Sequential Edits to a Nanobody against a Sigma-70 Region 4 Domain

The target was the RNA polymerase sigma factor 70 region 4 type 2 domain-containing protein from Micromonospora globispora.

Target sequence: MTYEEALDLLPVRYAQALHLRRLGCDEQAIAAELAVEPAAVGPMLQLAEAKLARLLAEPAEVAPSEGRGLQSPPEV

Starting nanobody, numbered sequentially along the chain: QVQLQESGGGLVQAGGSLRLSCAASGRTFSISGMGWFRQAPGKEREFVATIILSGGRTYYTDSVKGRFTISRDNAKNTVYLQMNSLKPDDTAVYYCAATLAFGRAAPREERVLYWGQGTQVTVSS

Here is the predicted structure of the unmutated complex.
Amino acid sequence: MTYEEALDLLPVRYAQALHLRRLGCDEQAIAAELAVEPAAVGPMLQLAEAKLARLLAEPAEVAPSEGRGLQSPPEV
Amino acid sequence: QVQLQESGGGLVQAGGSLRLSCAASGRTFSISGMGWFRQAPGKEREFVATIILSGGRTYYTDSVKGRFTISRDNAKNTVYLQMNSLKPDDTAVYYCAATLAFGRAAPREERVLYWGQGTQVTVSS
């Protein structure tokens, strides 16, 4: 899956944080834009990066292989 | 922060046309899409149309396709919704929405970062 497709699957505030960092915003500027405490930005970005890396590594996982064997729907 | 200002709503007879405008101001570099949602009385707010600011790709909900056109003026950070062949079912409060959307599908409401205050569109029989 592409970077843009992965950003569209992230919770929007995580995607926003990553987008602002790519634009060169520091944590204070990101915090101001997101209306969060500056101390929260570092942990947010770490979690966002982990979620993003997971999505980029699994190009078909989000659309469970069409015809994937029956089991409980993914709960998460 | 981004502020959105809608204009152009009003009362129109069925078959008529209106053009809605939404001007974005503030840190507009922080958004990547703009569009419109609407909420009719007693219904949930629903997606109407969006334009991806990079490249200008557009998406429409099925019930407005062919009748509504979304467009933008990059020089003014403004998007427009041209609404033609209006029907009573189009009666709703129309909300401008600024989104973070990069993908190939219409954004869901959860992708909206900033909302306008809404403008009433009323289509009479």

All structures, and all changes in binding described below, came from a computational model that judges predicted interfaces; nothing was measured.

1. The first candidate carried two edits in CDR3 of the starting design, which served as the first running best: Leu113 to Gly and Tyr114 to Met. Leu113 had packed against target Gln16, and Tyr114 had hydrogen-bonded to target Glu33. Predicted affinity decreased, and the starting design was kept. The model could not place either new residue reliably. Glycine has no side chain to pack with and methionine cannot form tyrosine's hydrogen bond, so lost contacts probably contributed, though the two edits were not separated.

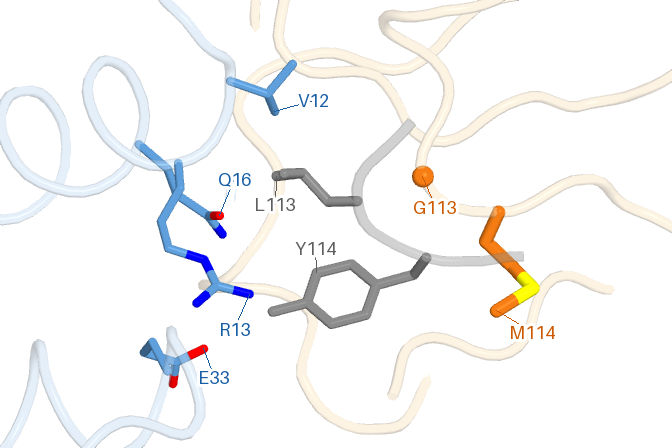
Leu113 to Gly and Tyr114 to Met, with the old side chains in gray, the new in orange and target residues Val12, Arg13, Gln16 and Glu33 in blue. Each close-up shows one of several predicted models, with close polar atoms joined by dashes; only those that persist from model to model count as bonds in the text.

2. The next candidate combined Arg111 to Trp with Leu113 to Gln, both in CDR3. The side chain of Arg111 had hydrogen-bonded to the backbone of target Leu7 and Leu10 and had lain against Asp8 and Val12; Leu113 had again covered Gln16. Predicted affinity was lower than that of the running best, which stayed in place. No dependable contacts were modelled for Trp111 or Gln113. A likely factor was charge, since tryptophan lacks the positive charge that arginine held beside Asp8.

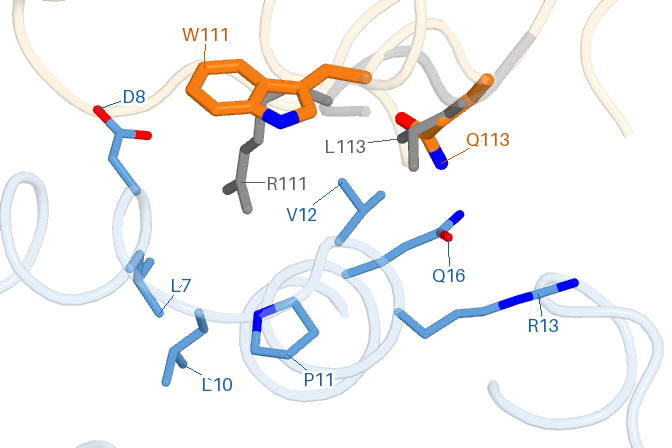
Arg111 to Trp and Leu113 to Gln, near target residues Leu7, Asp8, Leu10, Pro11, Val12, Arg13 and Gln16.

3. Here one edit fell in CDR1, Ser30 to Asp, and one in CDR3, Leu113 to Glu. Ser30 had hydrogen-bonded to target Glu33 and rested against it, while Leu113 had packed on Gln16. The model predicted a decrease in affinity, and the running best was unchanged. Neither acidic residue was positioned with confidence. Aspartate would have set a second negative charge near Glu33, and repulsion between them may explain part of the loss; the share due to Glu113 is unknown.

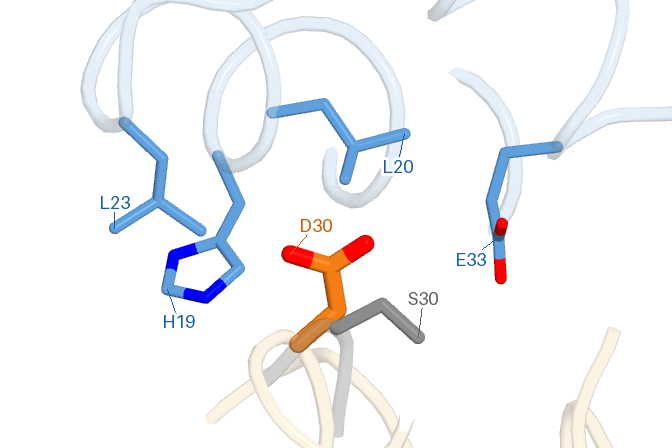
Ser30 to Asp, laid onto the earlier design's pose, with target residues His19, Leu20, Leu23 and Glu33.

4. This candidate held Arg104 to His and Glu110 to Ile in CDR3. Both original residues sat at the margin of the interface: Arg104 only grazed target Glu5 and Asp8, and Glu110 only grazed Val12. Predicted affinity nevertheless decreased, so the candidate was set aside. The new residues had no trustworthy placement. Histidine usually carries less positive charge than arginine, which may have weakened attraction to the acidic Glu5 and Asp8, but the effect of Ile110 could not be told apart.

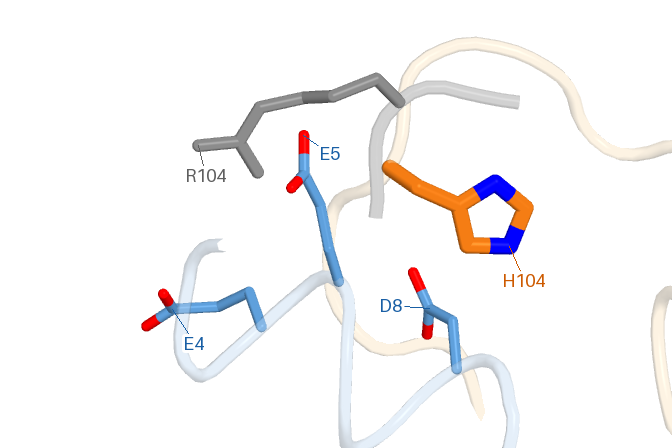
Arg104 to His, near target residues Glu4, Glu5 and Asp8.

5. Two aromatic residues of CDR3 were edited together: Phe102 to Asn and Tyr114 to Phe. Phe102 had packed among target Glu4, Leu7 and His19, with its backbone hydrogen-bonded to Asp8. Tyr114 had hydrogen-bonded to Glu33. Predicted affinity was lower, and the running best stood. The model offered no firm contacts for either replacement. Asparagine is smaller and more polar than phenylalanine, and Phe114 lacks the hydroxyl group of tyrosine; either change could have cost binding.

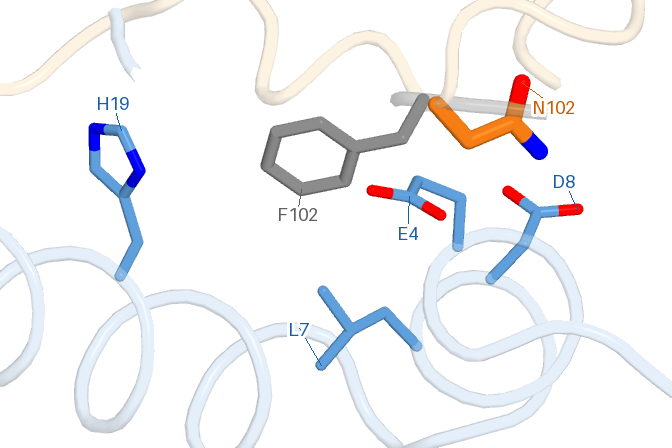
Phe102 to Asn, near target residues Glu4, Leu7, Asp8 and His19.

6. Glu110 to Met was paired with Leu113 to Gly, again in CDR3. Glu110 had made slight contact with target Val12, and Leu113 had packed on Gln16. The outcome was a decrease in predicted affinity, with no change to the running best. Confident contacts were absent at both positions. The removal of the leucine side chain facing Gln16 is a plausible cause, although Met110 may have contributed as well.

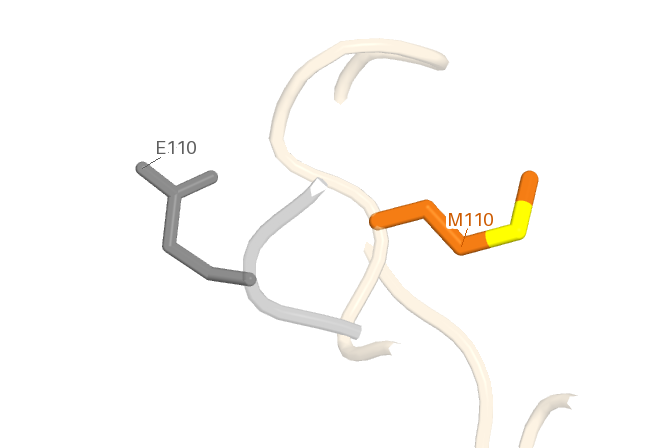
Glu110 to Met, laid onto the earlier design's pose, with no target residue close enough to be drawn.

7. The seventh candidate brought Ala101 to Gly and Arg108 to Ser into CDR3. Ala101 had brushed target Asp8, and Arg108 had held no lasting contact with the target. Predicted affinity was essentially unchanged, and the candidate was not carried forward. Gly101 still brushed Asp8, Ser108 remained without steady contact, and the unedited Phe29 gained packing on target Cys25. Because so little contact was at stake at either position, a near-neutral result is unsurprising.

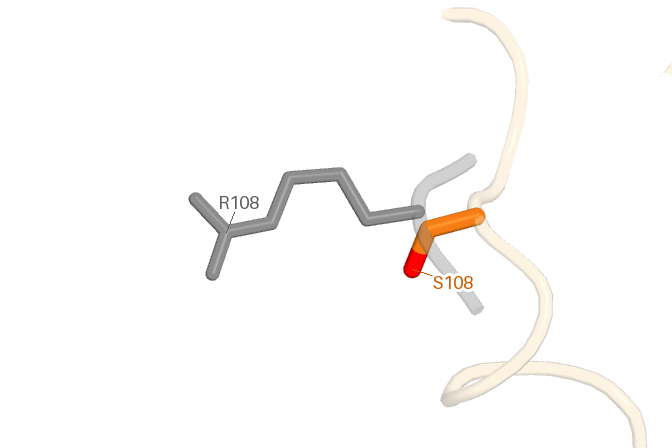
Arg108 to Ser, with no target residue close enough to be drawn.

8. Ser30 to His in CDR1 was tried with Thr99 to Ile in CDR3. Ser30 had hydrogen-bonded to target Glu33 and packed on it; Thr99 had made no steady contact. Predicted affinity increased, and this candidate became the running best, with His30 and Ile99 carried forward. His30 kept a hydrogen bond to Glu33, added one from its backbone to His19, and packed on Leu20. Phe29 gained packing on Cys25 and Glu33, whereas Leu113 lost its contact with Gln16. The larger histidine may have helped by reaching more of the target, but Ile99 touched nothing steadily and its share remained open.

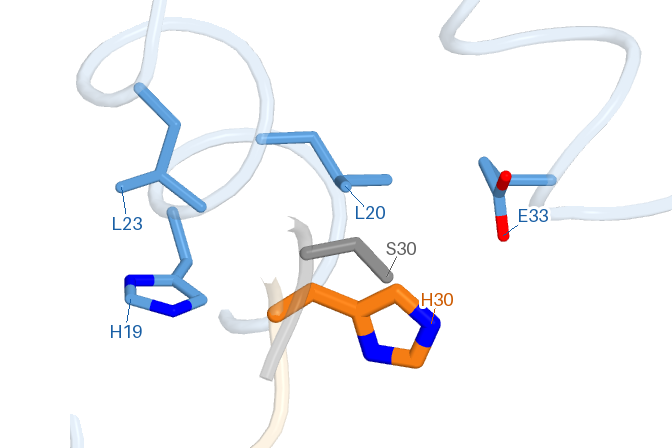
Ser30 to His, near target residues His19, Leu20, Leu23 and Glu33.

9. On this new running best, Gly55 to Asp in CDR2 was combined with Arg108 to Ser in CDR3. Neither original residue had steady contact with the target. Predicted affinity stayed about level, and the running best was retained. Asp55 and Ser108 also lacked steady contacts. Both positions appeared to lie outside the working interface, which would account for the small effect.

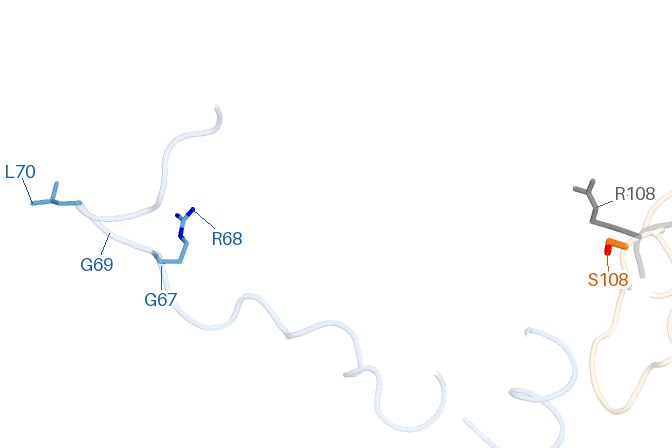
Arg108 to Ser, near target residues Gly67, Arg68, Gly69 and Leu70.

10. Phe102 to Gly and Ala105 to Pro were introduced together in CDR3. Phe102 still packed on target Glu4, Leu7 and His19 with its backbone bonded to Asp8, and Ala105 lightly touched Asp8. Predicted affinity fell below that of the running best, which was kept. The model gave no reliable arrangement for Gly102 or Pro105. Loss of the whole aromatic side chain at 102 probably mattered, while proline, being rigid, may also have disturbed the loop.

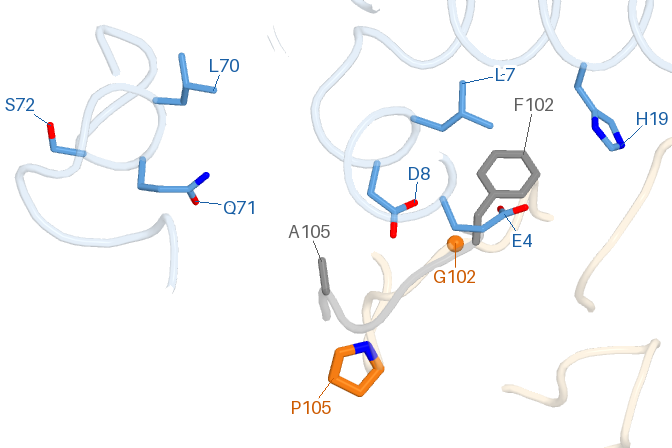
Phe102 to Gly and Ala105 to Pro, near target residues Glu4, Leu7, Asp8, His19, Leu70, Gln71 and Ser72.

11. Tyr59 to Val in CDR2 accompanied Phe102 to Lys in CDR3. Tyr59 had no steady target contact; Phe102 filled the same site among Glu4, Leu7 and His19. Again predicted affinity decreased, and the candidate was not adopted. No confident contacts replaced the old ones. Lysine's positive charge might have been expected to suit the nearby Glu4 and Asp8, so the result suggests that charge did not make up for the lost aromatic ring, with some doubt left by Val59.

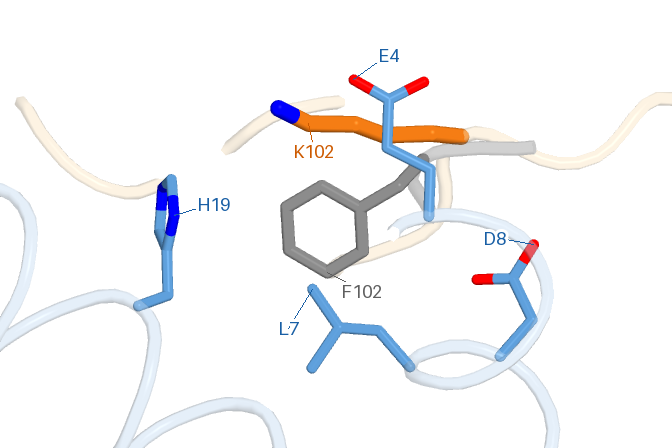
Phe102 to Lys, near target residues Glu4, Leu7, Asp8 and His19.

12. The edits here were Leu100 to Gly and Ala106 to Asp, both in CDR3. Leu100 had packed on target Val12, Ala15 and Gln16, and Ala106 had made no steady contact. Predicted affinity decreased sharply, leaving the running best as it was. Neither new residue could be placed with confidence. Glycine offers no side chain to cover Val12 and Ala15, a probable reason for much of the loss, though Asp106 was not tested apart from it.

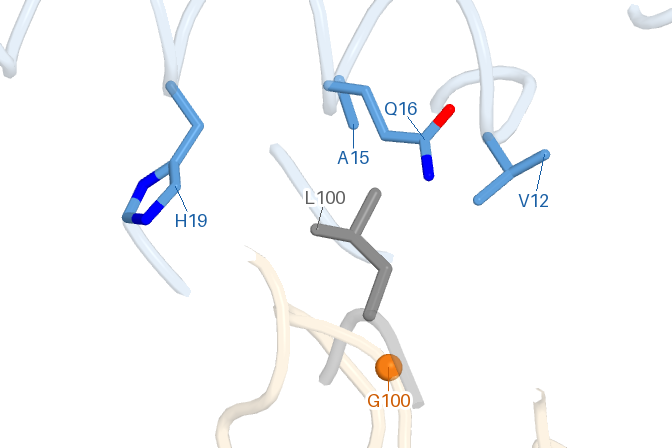
Leu100 to Gly, near target residues Val12, Ala15, Gln16 and His19.

13. His30 to Ser restored the original CDR1 residue, alongside Arg108 to Ser in CDR3. His30 had bonded to target His19 and Glu33 and packed on Leu20; Arg108 had no steady contact. Predicted affinity was nearly the same, and His30 stayed in the running best. Ser30 kept its hydrogen bond to Glu33. Phe29 lost packing on Leu20 and Glu33, but Phe102 and Arg104 gained packing on Asp8, and the Arg104 backbone also bonded to it. These gains may have offset the losses.

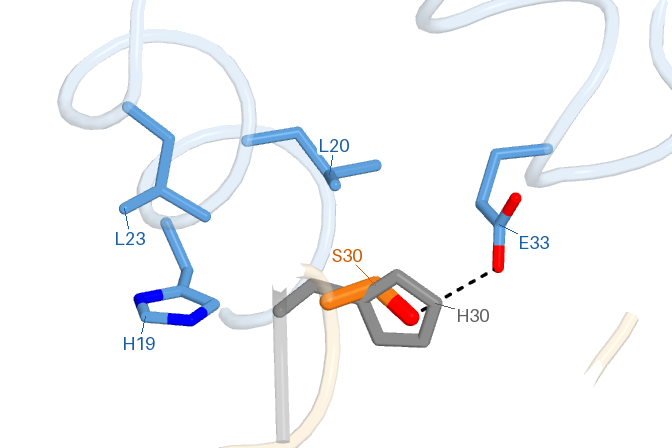
His30 to Ser, near target residues His19, Leu20, Leu23 and Glu33.

14. Two main CDR3 contacts were altered at once, through Leu100 to Ala and Arg111 to Ile. Leu100 had packed on target Val12, Ala15 and Gln16; Arg111 had bonded to the backbone of Leu7 and Leu10 and packed on Asp8 and Val12. Predicted affinity was far lower, and the running best was kept. The new residues had no dependable placement. Alanine is smaller than leucine, and isoleucine can neither hydrogen-bond through its side chain nor carry charge, so both edits may have been costly.

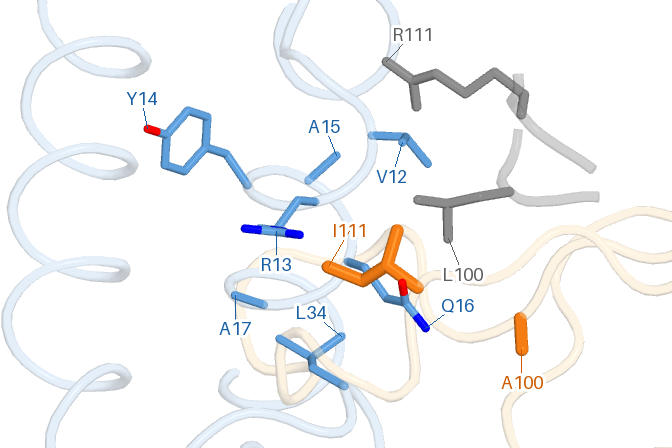
Arg111 to Ile and Leu100 to Ala, laid onto the earlier design's pose, with target residues Val12, Arg13, Tyr14, Ala15, Gln16, Ala17 and Leu34.

15. Phe102 to Asp was made together with Ala105 to Ser in CDR3. Phe102 had packed on target Glu4, Leu7 and His19, and Ala105 had lightly touched Asp8. The predicted affinity dropped, and nothing was carried forward. Contacts for Asp102 and Ser105 were not resolved with confidence. Besides losing the ring, the edit put a negative charge near Glu4 and Asp8, where repulsion was likely.

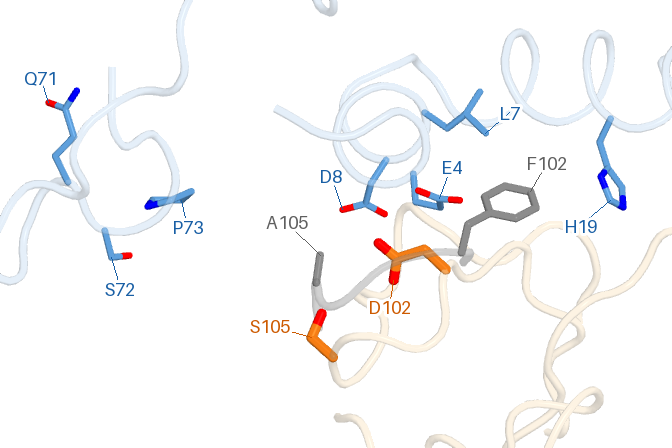
Phe102 to Asp and Ala105 to Ser, near target residues Glu4, Leu7, Asp8, His19, Gln71, Ser72 and Pro73.

16. His30 to Gly in CDR1 was joined by Arg108 to Asn in CDR3. His30 had its bonds to target His19 and Glu33 and its packing on Leu20; Arg108 remained without steady contact. Predicted affinity showed little change, and the running best was retained. Gly30 only skimmed His19, Leu20 and Leu23, and Phe29 lost its packing on Glu33. In return, Leu113 packed on Gln16 and Tyr114 hydrogen-bonded to Glu33, which may have compensated.

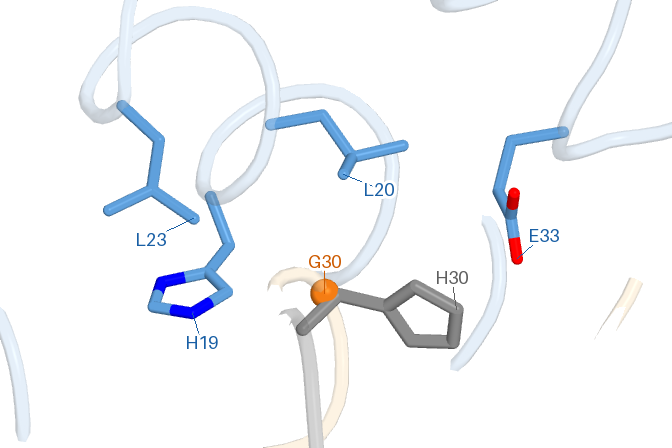
His30 to Gly, near target residues His19, Leu20, Leu23 and Glu33.

17. This candidate paired His30 to Ser with Pro107 to Glu in CDR3. His30 had the contacts already described, and Pro107 had none that were steady. Predicted affinity increased greatly, and the candidate became the running best. The modelled binding pose shifted: Ser30 made only light contact with target His19, Leu20, Leu23 and Glu33, the Gln1 backbone bonded to Glu33, and Phe102 and Ala105 packed on Asp8. Phe29 lost packing on Leu20 and Glu33, and Leu100 lost Val12. Since His30 to Ser had been nearly neutral beside Arg108 to Ser, Glu107 may account for much of the gain, but it had no steady contact itself and the contacts do not explain the size of the effect.

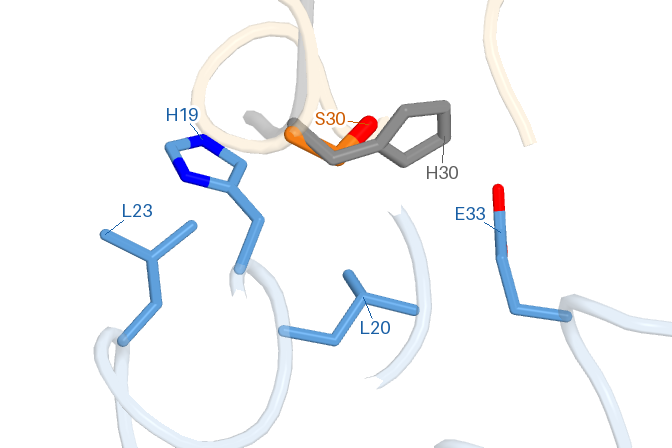
His30 to Ser, near target residues His19, Leu20, Leu23 and Glu33.

The last candidate was the best overall. It differed from the starting design by Thr99 to Ile and Pro107 to Glu, with Ser30 back in place, and its predicted affinity was far higher than at the start. Its interface was modelled with moderate confidence.

Final nanobody: QVQLQESGGGLVQAGGSLRLSCAASGRTFSISGMGWFRQAPGKEREFVATIILSGGRTYYTDSVKGRFTISRDNAKNTVYLQMNSLKPDDTAVYYCAAILAFGRAAEREERVLYWGQGTQVTVSS

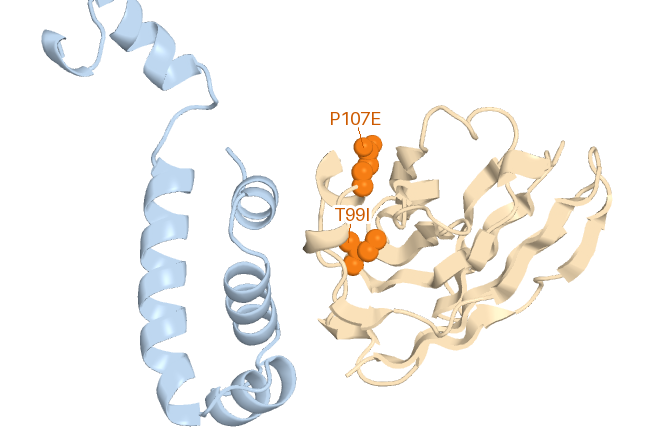
The whole final complex, with the target in pale blue, the binder in pale orange and the side chains that differ from the start as orange spheres.

Taken together, the predictions favored a binder that met this target mainly through CDR3. Position 100 called for a bulky hydrophobic side chain against Ala15, Gln16 and His19; both candidates that shortened it fared much worse, though each carried a second edit. Position 102 favored an aromatic residue beside Glu4, Leu7 and Asp8: asparagine, glycine, lysine and aspartate all accompanied losses, always with another edit. Position 111 favored arginine, which in the final model bonded to the backbone of Leu7 and Leu10 and formed a salt bridge with Asp8. Leucine at 113 and tyrosine at 114 were also best kept, with less certainty, because their replacements were never tested alone and the contact of Leu113 with Gln16 was not always present.

Near Glu33, the final model used Arg27 in a salt bridge. Position 30 tolerated serine, histidine or glycine, but aspartate there coincided with a loss, so added negative charge near Glu33 is best avoided. Positions 55 and 108 accepted change with little effect. Isoleucine at 99 and glutamate at 107 came with the predicted gains, yet neither touched the target steadily or was tested alone, so they are best treated as favorable in this design, not as general rules.